# A nanobody against ribosomal protein uL29

How does a binder grip a helical surface where greasy side chains sit among charged ones? The site on bacterial large ribosomal subunit protein uL29 mixes tyrosine, valine and methionine with lysine, arginine and glutamate, so covering nonpolar atoms risks burying charges too. Every structure and outcome here comes from computation, not from an assay.

Target sequence: MKEIKDLNLKELKKLNDLDEKALKAELSTSAKNLYVLSMKKEVGELKQTHLIKALRRYIAQVKTVANSKGLNIG

Starting nanobody: QVQLVESGGGLAQAGGSLRLSCAASGRTSSIKMMAWFRQPPGKEREFVAAGFTKDGTTYYADSVKGRFTISRDNAKNTVYLQMNSLKPEDTAVYYCAARAILGGNPDYHKIYWGQGTQVTVSS

This is the structural model for those sequences.
């Protein structure tokens, strides 16, 4: 993962269209990507460390969209 | 409180195969992800593959996709790396890693590393 586009992050408009199952999948996938990026950072492999911040922000967006729909996705 | 021991490294010819093992012991129930990294001669350690405990999701570096497979034997707390179609560029010390929740708190994670096993691929 070298650029923000490599994370396959969805725009807010698209996130608002997702159902509960799809929002859970987005959260799960993003959390796993964050685990891998964090390990790469620890060994010095991750040169674009801003990707971690972008992914954390995205995870927060997914949770906010779920809350606005009254969903508990984790 | 997690110990990782790699095995299965050695010498292979280009095009050959090797299977690495990483046995985890200690507080293994806290492990959420196990991964393989490698350090080629004179280079930084780089990601190879990861496998997630809960749902078995796998990730691979682009350089190994289609050639390497990570798998797990939950009964043995062991993760494997099947390396096929080996290339001289795969020569490295291979390290097993585990990311685990520390002290039962999901906000605290620690990364544990094995000692490494040498893989040498000759042309």
């Amino acid at each position: 993962m070298k650029e923000i586009k490599d994370l396959n992050l969805k725009e807010l408009k698209k996130l608002n269209d997702l159902d509960e199952k799809a929002l859970k999948a987005e959260l799960s996938t993003s959390a796993k990507n964050l685990y891998v990026l964090s390990m790469k950072k620890e060994v010095g492999e991750l040169k674009q460390t801003h990707l971690i911040k972008a992914l954390r922000r995205y995870i927060a967006q997914v949770k906010t969209v779920a809350n606005s729909k009254g969903l508990n996705i984790g | 409180q997690v110990q990782l021991v790699e095995s299965g490294g050695g010498l292979a010819q280009a095009g050959g195969s090797l299977r690495l093992s990483c046995a985890a012991s200690g507080r293994t129930s806290s492990i959420k992800m196990m991964a393989w990294f490698r350090q080629p001669p004179g280079k930084e350690r780089e990601f190879v593959a990861a496998g997630f405990t809960k749902d078995g999701t796998t990730y691979y570096a682009d350089s190994v996709k289609g050639r390497f497979t990570i798998s797990r034997d939950n009964a043995k707390n062991t993760v494997y790396l099947q390396m096929n179609s080996l290339k001289p560029e795969d020569t490295a010390v291979y390290y097993c890693a585990a990311r685990a929740i520390l002290g039962g708190n999901p906000d605290y994670h620690k990364i544990y590393w094995g000692q490494g096993t040498q893989v040498t691929v000759s042309s």

Numbering is sequential along each chain. Mutations are always in the nanobody, and each design is compared with the parent sequence, the best so far.

## CDR2 and target Lys32

Problem: Which way do Phe52 to Leu and Asp55 to Trp together shift predicted affinity?

Solution: Sharply downward. In the parent, Phe52 lies against target Lys32, Tyr35 and Val36, while Asp55 forms a salt bridge with that lysine. The design has no reliable pose, and this pair alone cannot apportion blame.

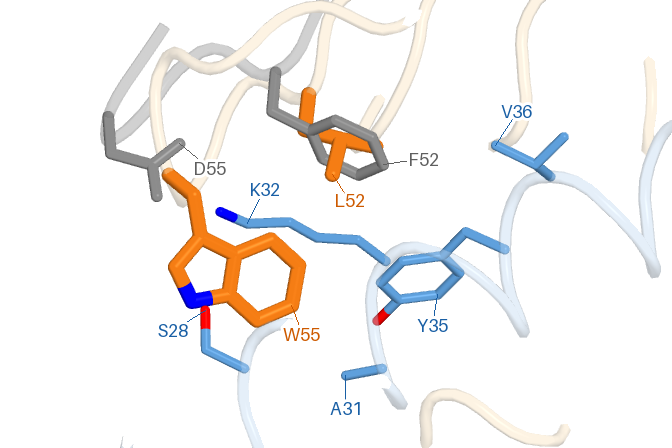
Phe52 to Leu and Asp55 to Trp near target Lys32, Tyr35 and Val36, with old side chains gray, new ones orange and target residues blue. Here and below, any dashes link polar atoms that lie close in one sampled model; the description keeps to bonds found in a majority of the models.

Problem: Would Asp55 to Glu with Tyr59 to Phe be a step backward?

Solution: Yes, predicted binding worsens. Glu55 keeps the salt bridge, but Phe59 lacks the hydroxyl for hydrogen bonding to target Asn33. Binder His109 also loses its hydrogen bond to target Tyr35. The missing hydroxyl may matter, though neither mutation is isolated.

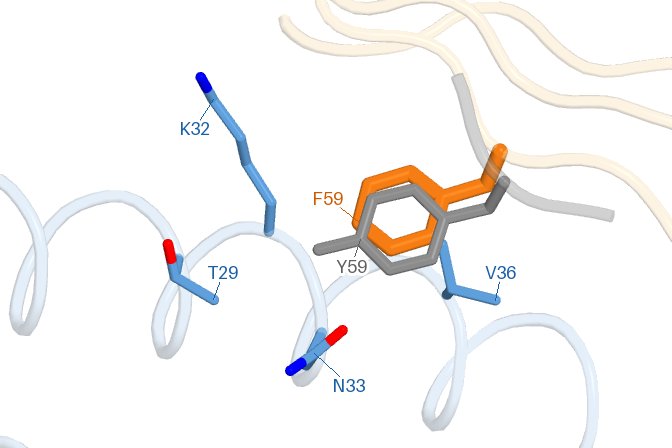
Tyr59 to Phe beside target Lys32, Asn33 and Val36.

Problem: Imagine changing only Thr57 to Leu. How would affinity compare?

Solution: It is predicted to be far lower. Thr57 touches and hydrogen bonds to target Lys32; with leucine, no dependable complex emerges. A larger side chain without a hydroxyl probably suits this charged neighbor poorly.

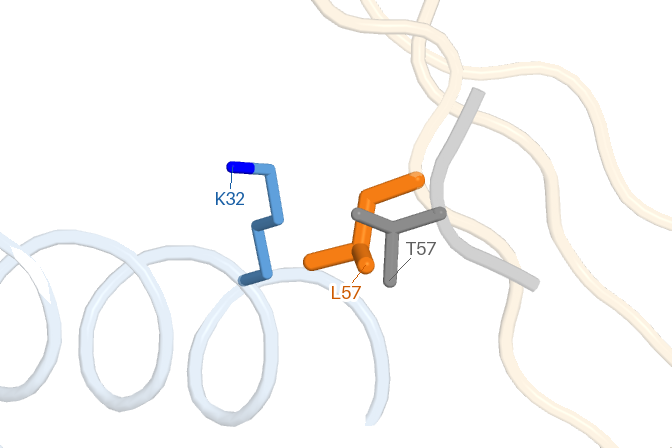
Thr57 to Leu beside target Lys32.

## The loops around target Tyr35

Problem: Is the binder's Lys32 to Tyr, in CDR1, expected to increase affinity?

Solution: No; little change is expected, and the parent stays. Either side chain rests on target Tyr35. Binder Arg99 gains contacts with target Ser38 and Met39, while binder Met33 and His109 lose interactions with Tyr35, perhaps an even trade.

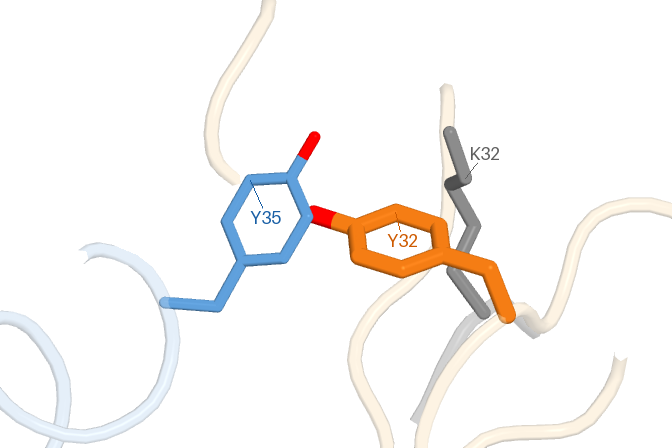
Binder Lys32 to Tyr beside target Tyr35.

Problem: In which direction do Phe52 to Gln and Tyr59 to Leu move affinity?

Solution: Steeply down, the prediction says. Both original rings touch target Lys32 and Val36, and Tyr59 hydrogen bonds to target Asn33. Replacing them leaves the placement uncertain, and either loss could be responsible.

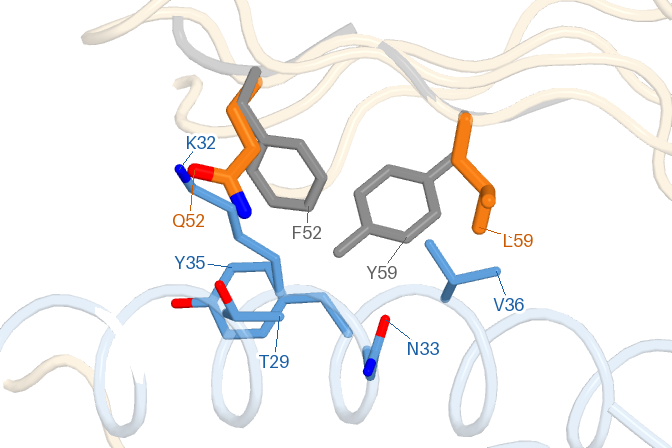
Phe52 to Gln and Tyr59 to Leu, overlaid on the parent's pose, near target Lys32, Asn33, Tyr35 and Val36.

Problem: Would Thr57 to Leu with Arg99 to Trp set the binder back?

Solution: Yes, modelled binding is much worse. The parent's Thr57 bonds to target Lys32 and its Arg99 leans on target Tyr35, but this design finds no credible pose. Leu57 does that alone, so we learn little about Trp99.

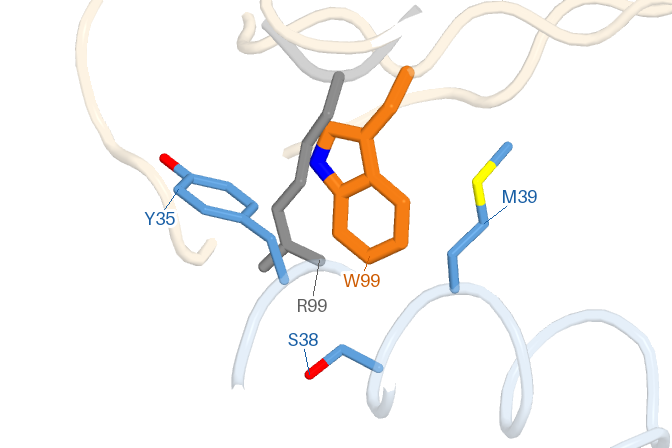
Arg99 to Trp near target Tyr35, Ser38 and Met39.

Problem: How would a version carrying only Arg99 to Lys compare?

Solution: Predicted affinity is comparable, so the parent remains. Lysine preserves the charge and the contact with target Tyr35. It adds a hydrogen bond to target Ser38, while framework Glu44 loses its salt bridge with target Lys47.

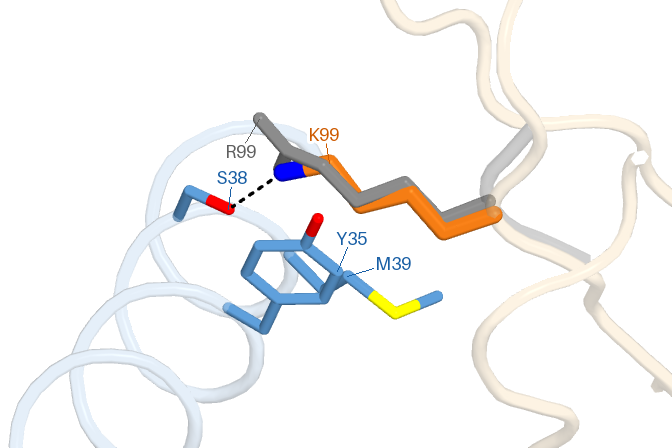
Arg99 to Lys near target Tyr35, Ser38 and Met39.

## CDR2 along the helix

Problem: Is Phe52 to Arg expected to raise affinity?

Solution: No; a large decrease is expected, with no trustworthy pose. Arginine replaces a ring that covers target Tyr35 and Val36 and brings positive charge near target Lys32. Lost packing and repulsion are both plausible causes.

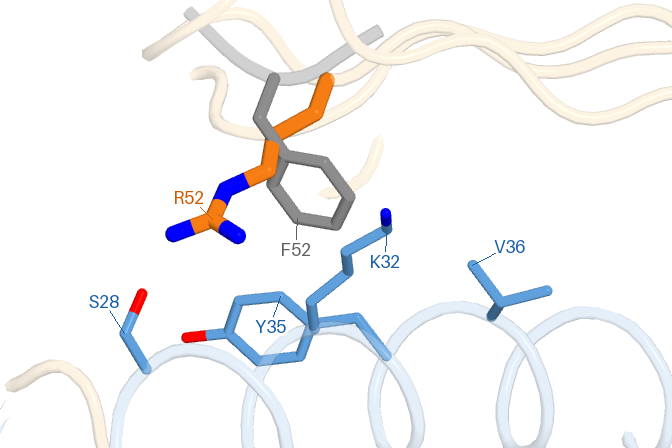
Phe52 to Arg near target Lys32, Tyr35 and Val36.

Problem: Which way does Asp55 to Trp alone shift affinity?

Solution: Far downward in the prediction, leaving the pose unresolved. A bulky neutral ring cannot replace the salt bridge to target Lys32. This mutation is therefore enough to account for the first design's result.

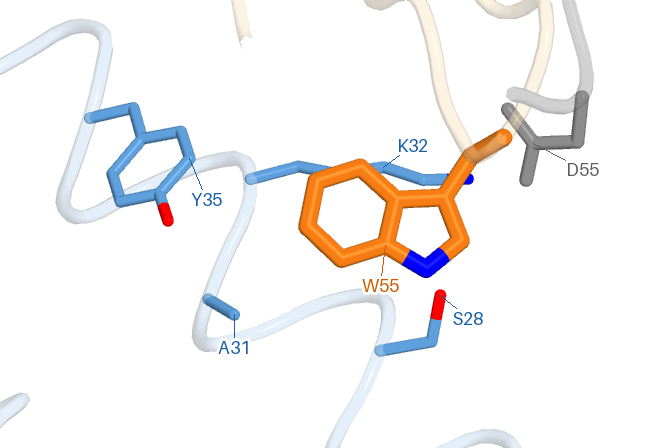
Asp55 to Trp near target Ala31, Lys32 and Tyr35.

Problem: Would Tyr59 to Lys be a step backward?

Solution: No, it is a predicted step forward and becomes the parent sequence. Lys59 keeps the contact with target Lys32 and, unlike Phe59, the hydrogen bond to target Asn33. It releases target Val36, as does binder Phe52, while framework Trp113 reaches target Met39. A hydrogen bond donor seems more useful here than a ring, but the contacts do not explain the gain.

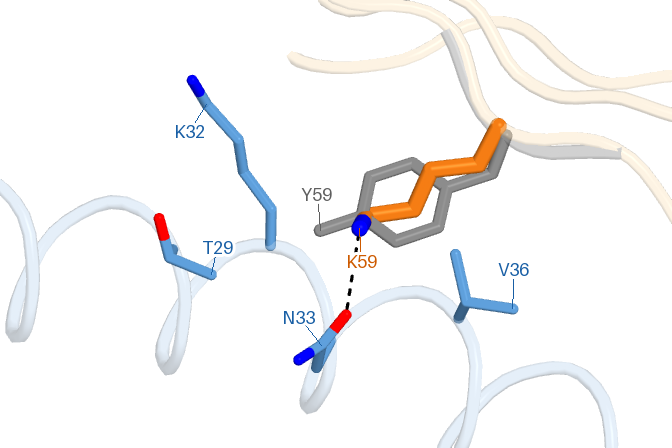
Tyr59 to Lys near target Lys32, Asn33 and Val36.

## CDR3 and its target neighbors

Problem: Imagine the new parent with Arg99 to Leu. How would affinity compare?

Solution: It is predicted to be higher, and Leu99 is carried forward. Leucine still meets target Tyr35. Binder Met33 and Phe52 gain target Val36, and Phe37 gains target Lys40, although a few other packing contacts lapse. Since lysine changed little, shedding charge beside the aromatic ring may be what helps.

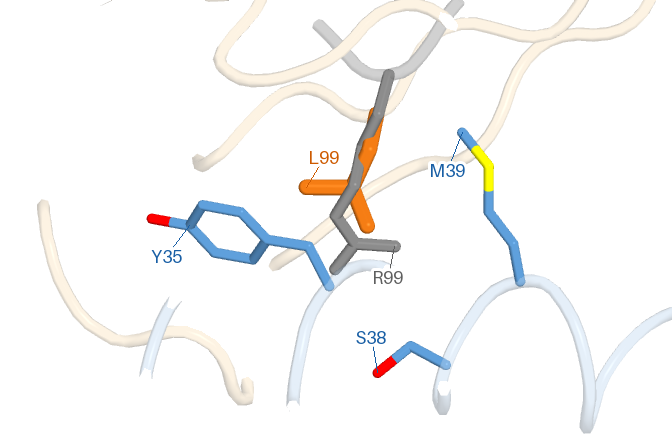
Arg99 to Leu near target Tyr35, Ser38 and Met39.

Problem: Is Asp107 to Trp expected to increase affinity?

Solution: No; it is expected to stay about level, and the parent is unchanged. The parent's Asp107 forms a salt bridge with target Arg56, whereas tryptophan rests against target Ile59. The nonpolar contact apparently offsets the lost charge pair.

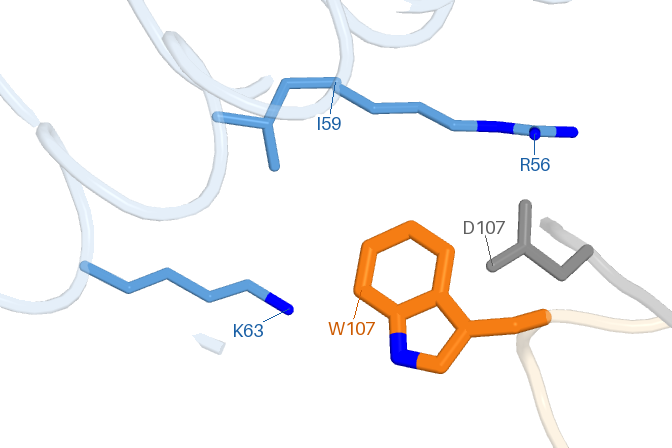
Asp107 to Trp near target Arg56, Ile59 and Lys63.

Problem: In which direction do Ile101 to Leu and Asp107 to Trp together move affinity?

Solution: Upward, by prediction, and both enter the parent sequence. Ile101 only grazes target Tyr35, but Leu101 packs against it. Trp107 now covers target Leu34, Arg56 and Ile59. Binder Asn105 and the Gly104 backbone hydrogen bond to target Lys63, and Pro106 meets target Ala31, while Trp113 loses a hydrogen bond to target Glu42. Trp107 alone was neutral, so Leu101 appears necessary, perhaps by reseating the loop; whether it suffices is untested.

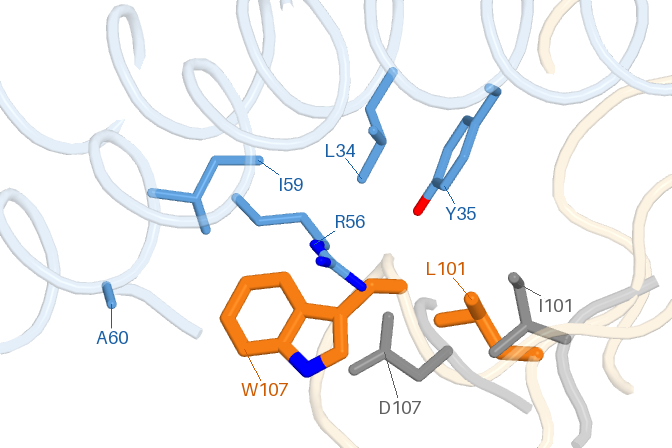
Ile101 to Leu and Asp107 to Trp near target Leu34, Tyr35, Arg56 and Ile59.

## The patch at target Tyr35 and Val36

Problem: Would Phe52 to Asn with Leu99 to Ser be a step backward?

Solution: Yes, predicted binding worsens greatly, and no convincing pose remains. Both original side chains press on target Tyr35. Small polar replacements probably leave it poorly covered, though their effects cannot be separated.

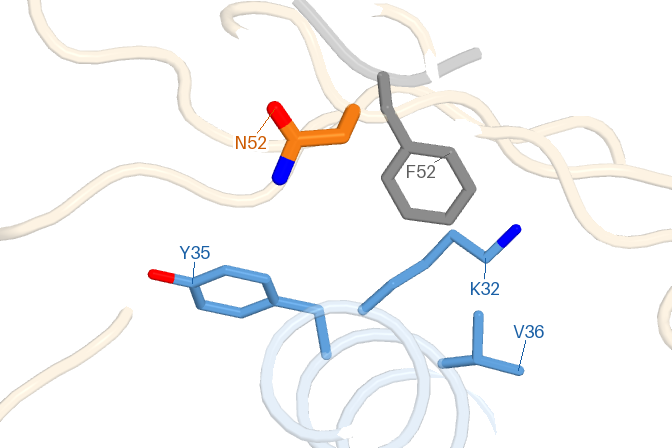
Phe52 to Asn near target Lys32, Tyr35 and Val36.

Problem: How would a version with Phe52 to Leu and Asn105 to Ile compare?

Solution: Its predicted affinity is far lower. Leu52 still touches target Lys32 and Tyr35 but misses Val36, and Ile105 cannot hydrogen bond to target Lys63. Despite some new packing, binder Asp55 and Thr57 lose their bonds to Lys32, and Glu44 its bridge to target Lys47. Either mutation could contribute.

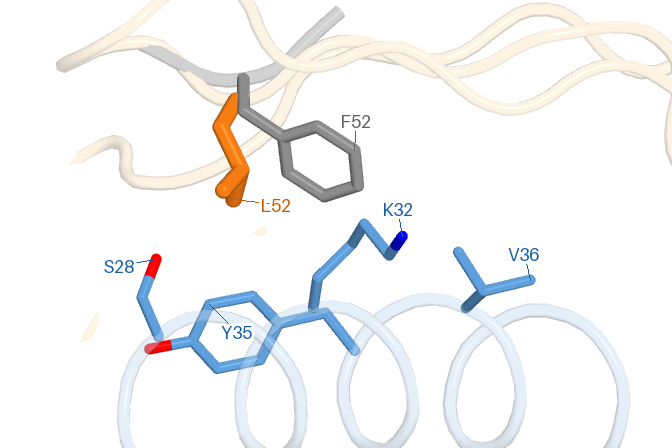
Phe52 to Leu near target Lys32, Tyr35 and Val36.

Problem: Is Met33 to Val expected to increase affinity?

Solution: No; essentially no change is expected, so Met33 stays. The shorter valine keeps target Tyr35 and Met39 but no longer reaches Val36. Gains elsewhere, such as binder Leu99 meeting Met39, seem to balance losses such as Phe52 leaving Tyr35.

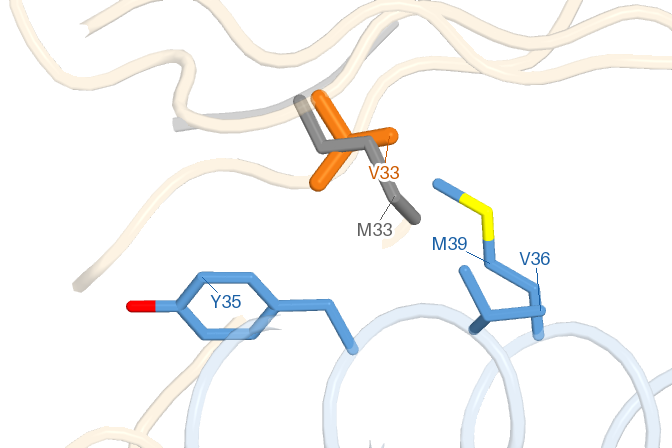
Met33 to Val near target Tyr35, Val36 and Met39.

## The whole interface

The best design carries Tyr59 to Lys, Arg99 to Leu, Ile101 to Leu and Asp107 to Trp. It is predicted to bind far better than the start, with a confidently modelled interface.

Its sequence: QVQLVESGGGLAQAGGSLRLSCAASGRTSSIKMMAWFRQPPGKEREFVAAGFTKDGTTKYADSVKGRFTISRDNAKNTVYLQMNSLKPEDTAVYYCAALALLGGNPWYHKIYWGQGTQVTVSS

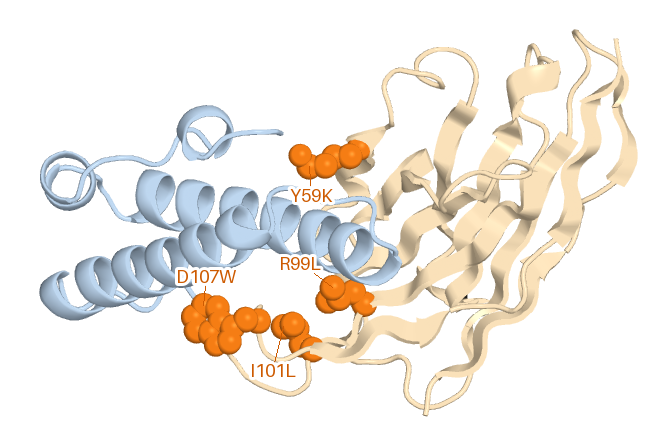
The whole final complex, with the target pale blue, the binder pale orange and side chains that differ from the start as orange spheres.

The predictions favor nonpolar cover for target Tyr35, Val36 and Met39: a ring at binder position 52, leucines at 99 and 101, and methionine or valine at 33. Trp107, alongside Leu101, extends that cover to target Leu34 and Ile59. Framework Phe37, Phe47 and Trp113 cover the stretch from target Val36 to Val43, though their roles are untested by mutation.

Around this patch, the predictions favor polar partners: Asp55 and Thr57 for target Lys32, a donor such as Lys59 for target Asn33, and possibly Asn105 for target Lys63. They disfavor bulky nonpolar residues at 55 and 57, and every design that replaces Phe52 scores far below its parent, although only arginine is tested there alone.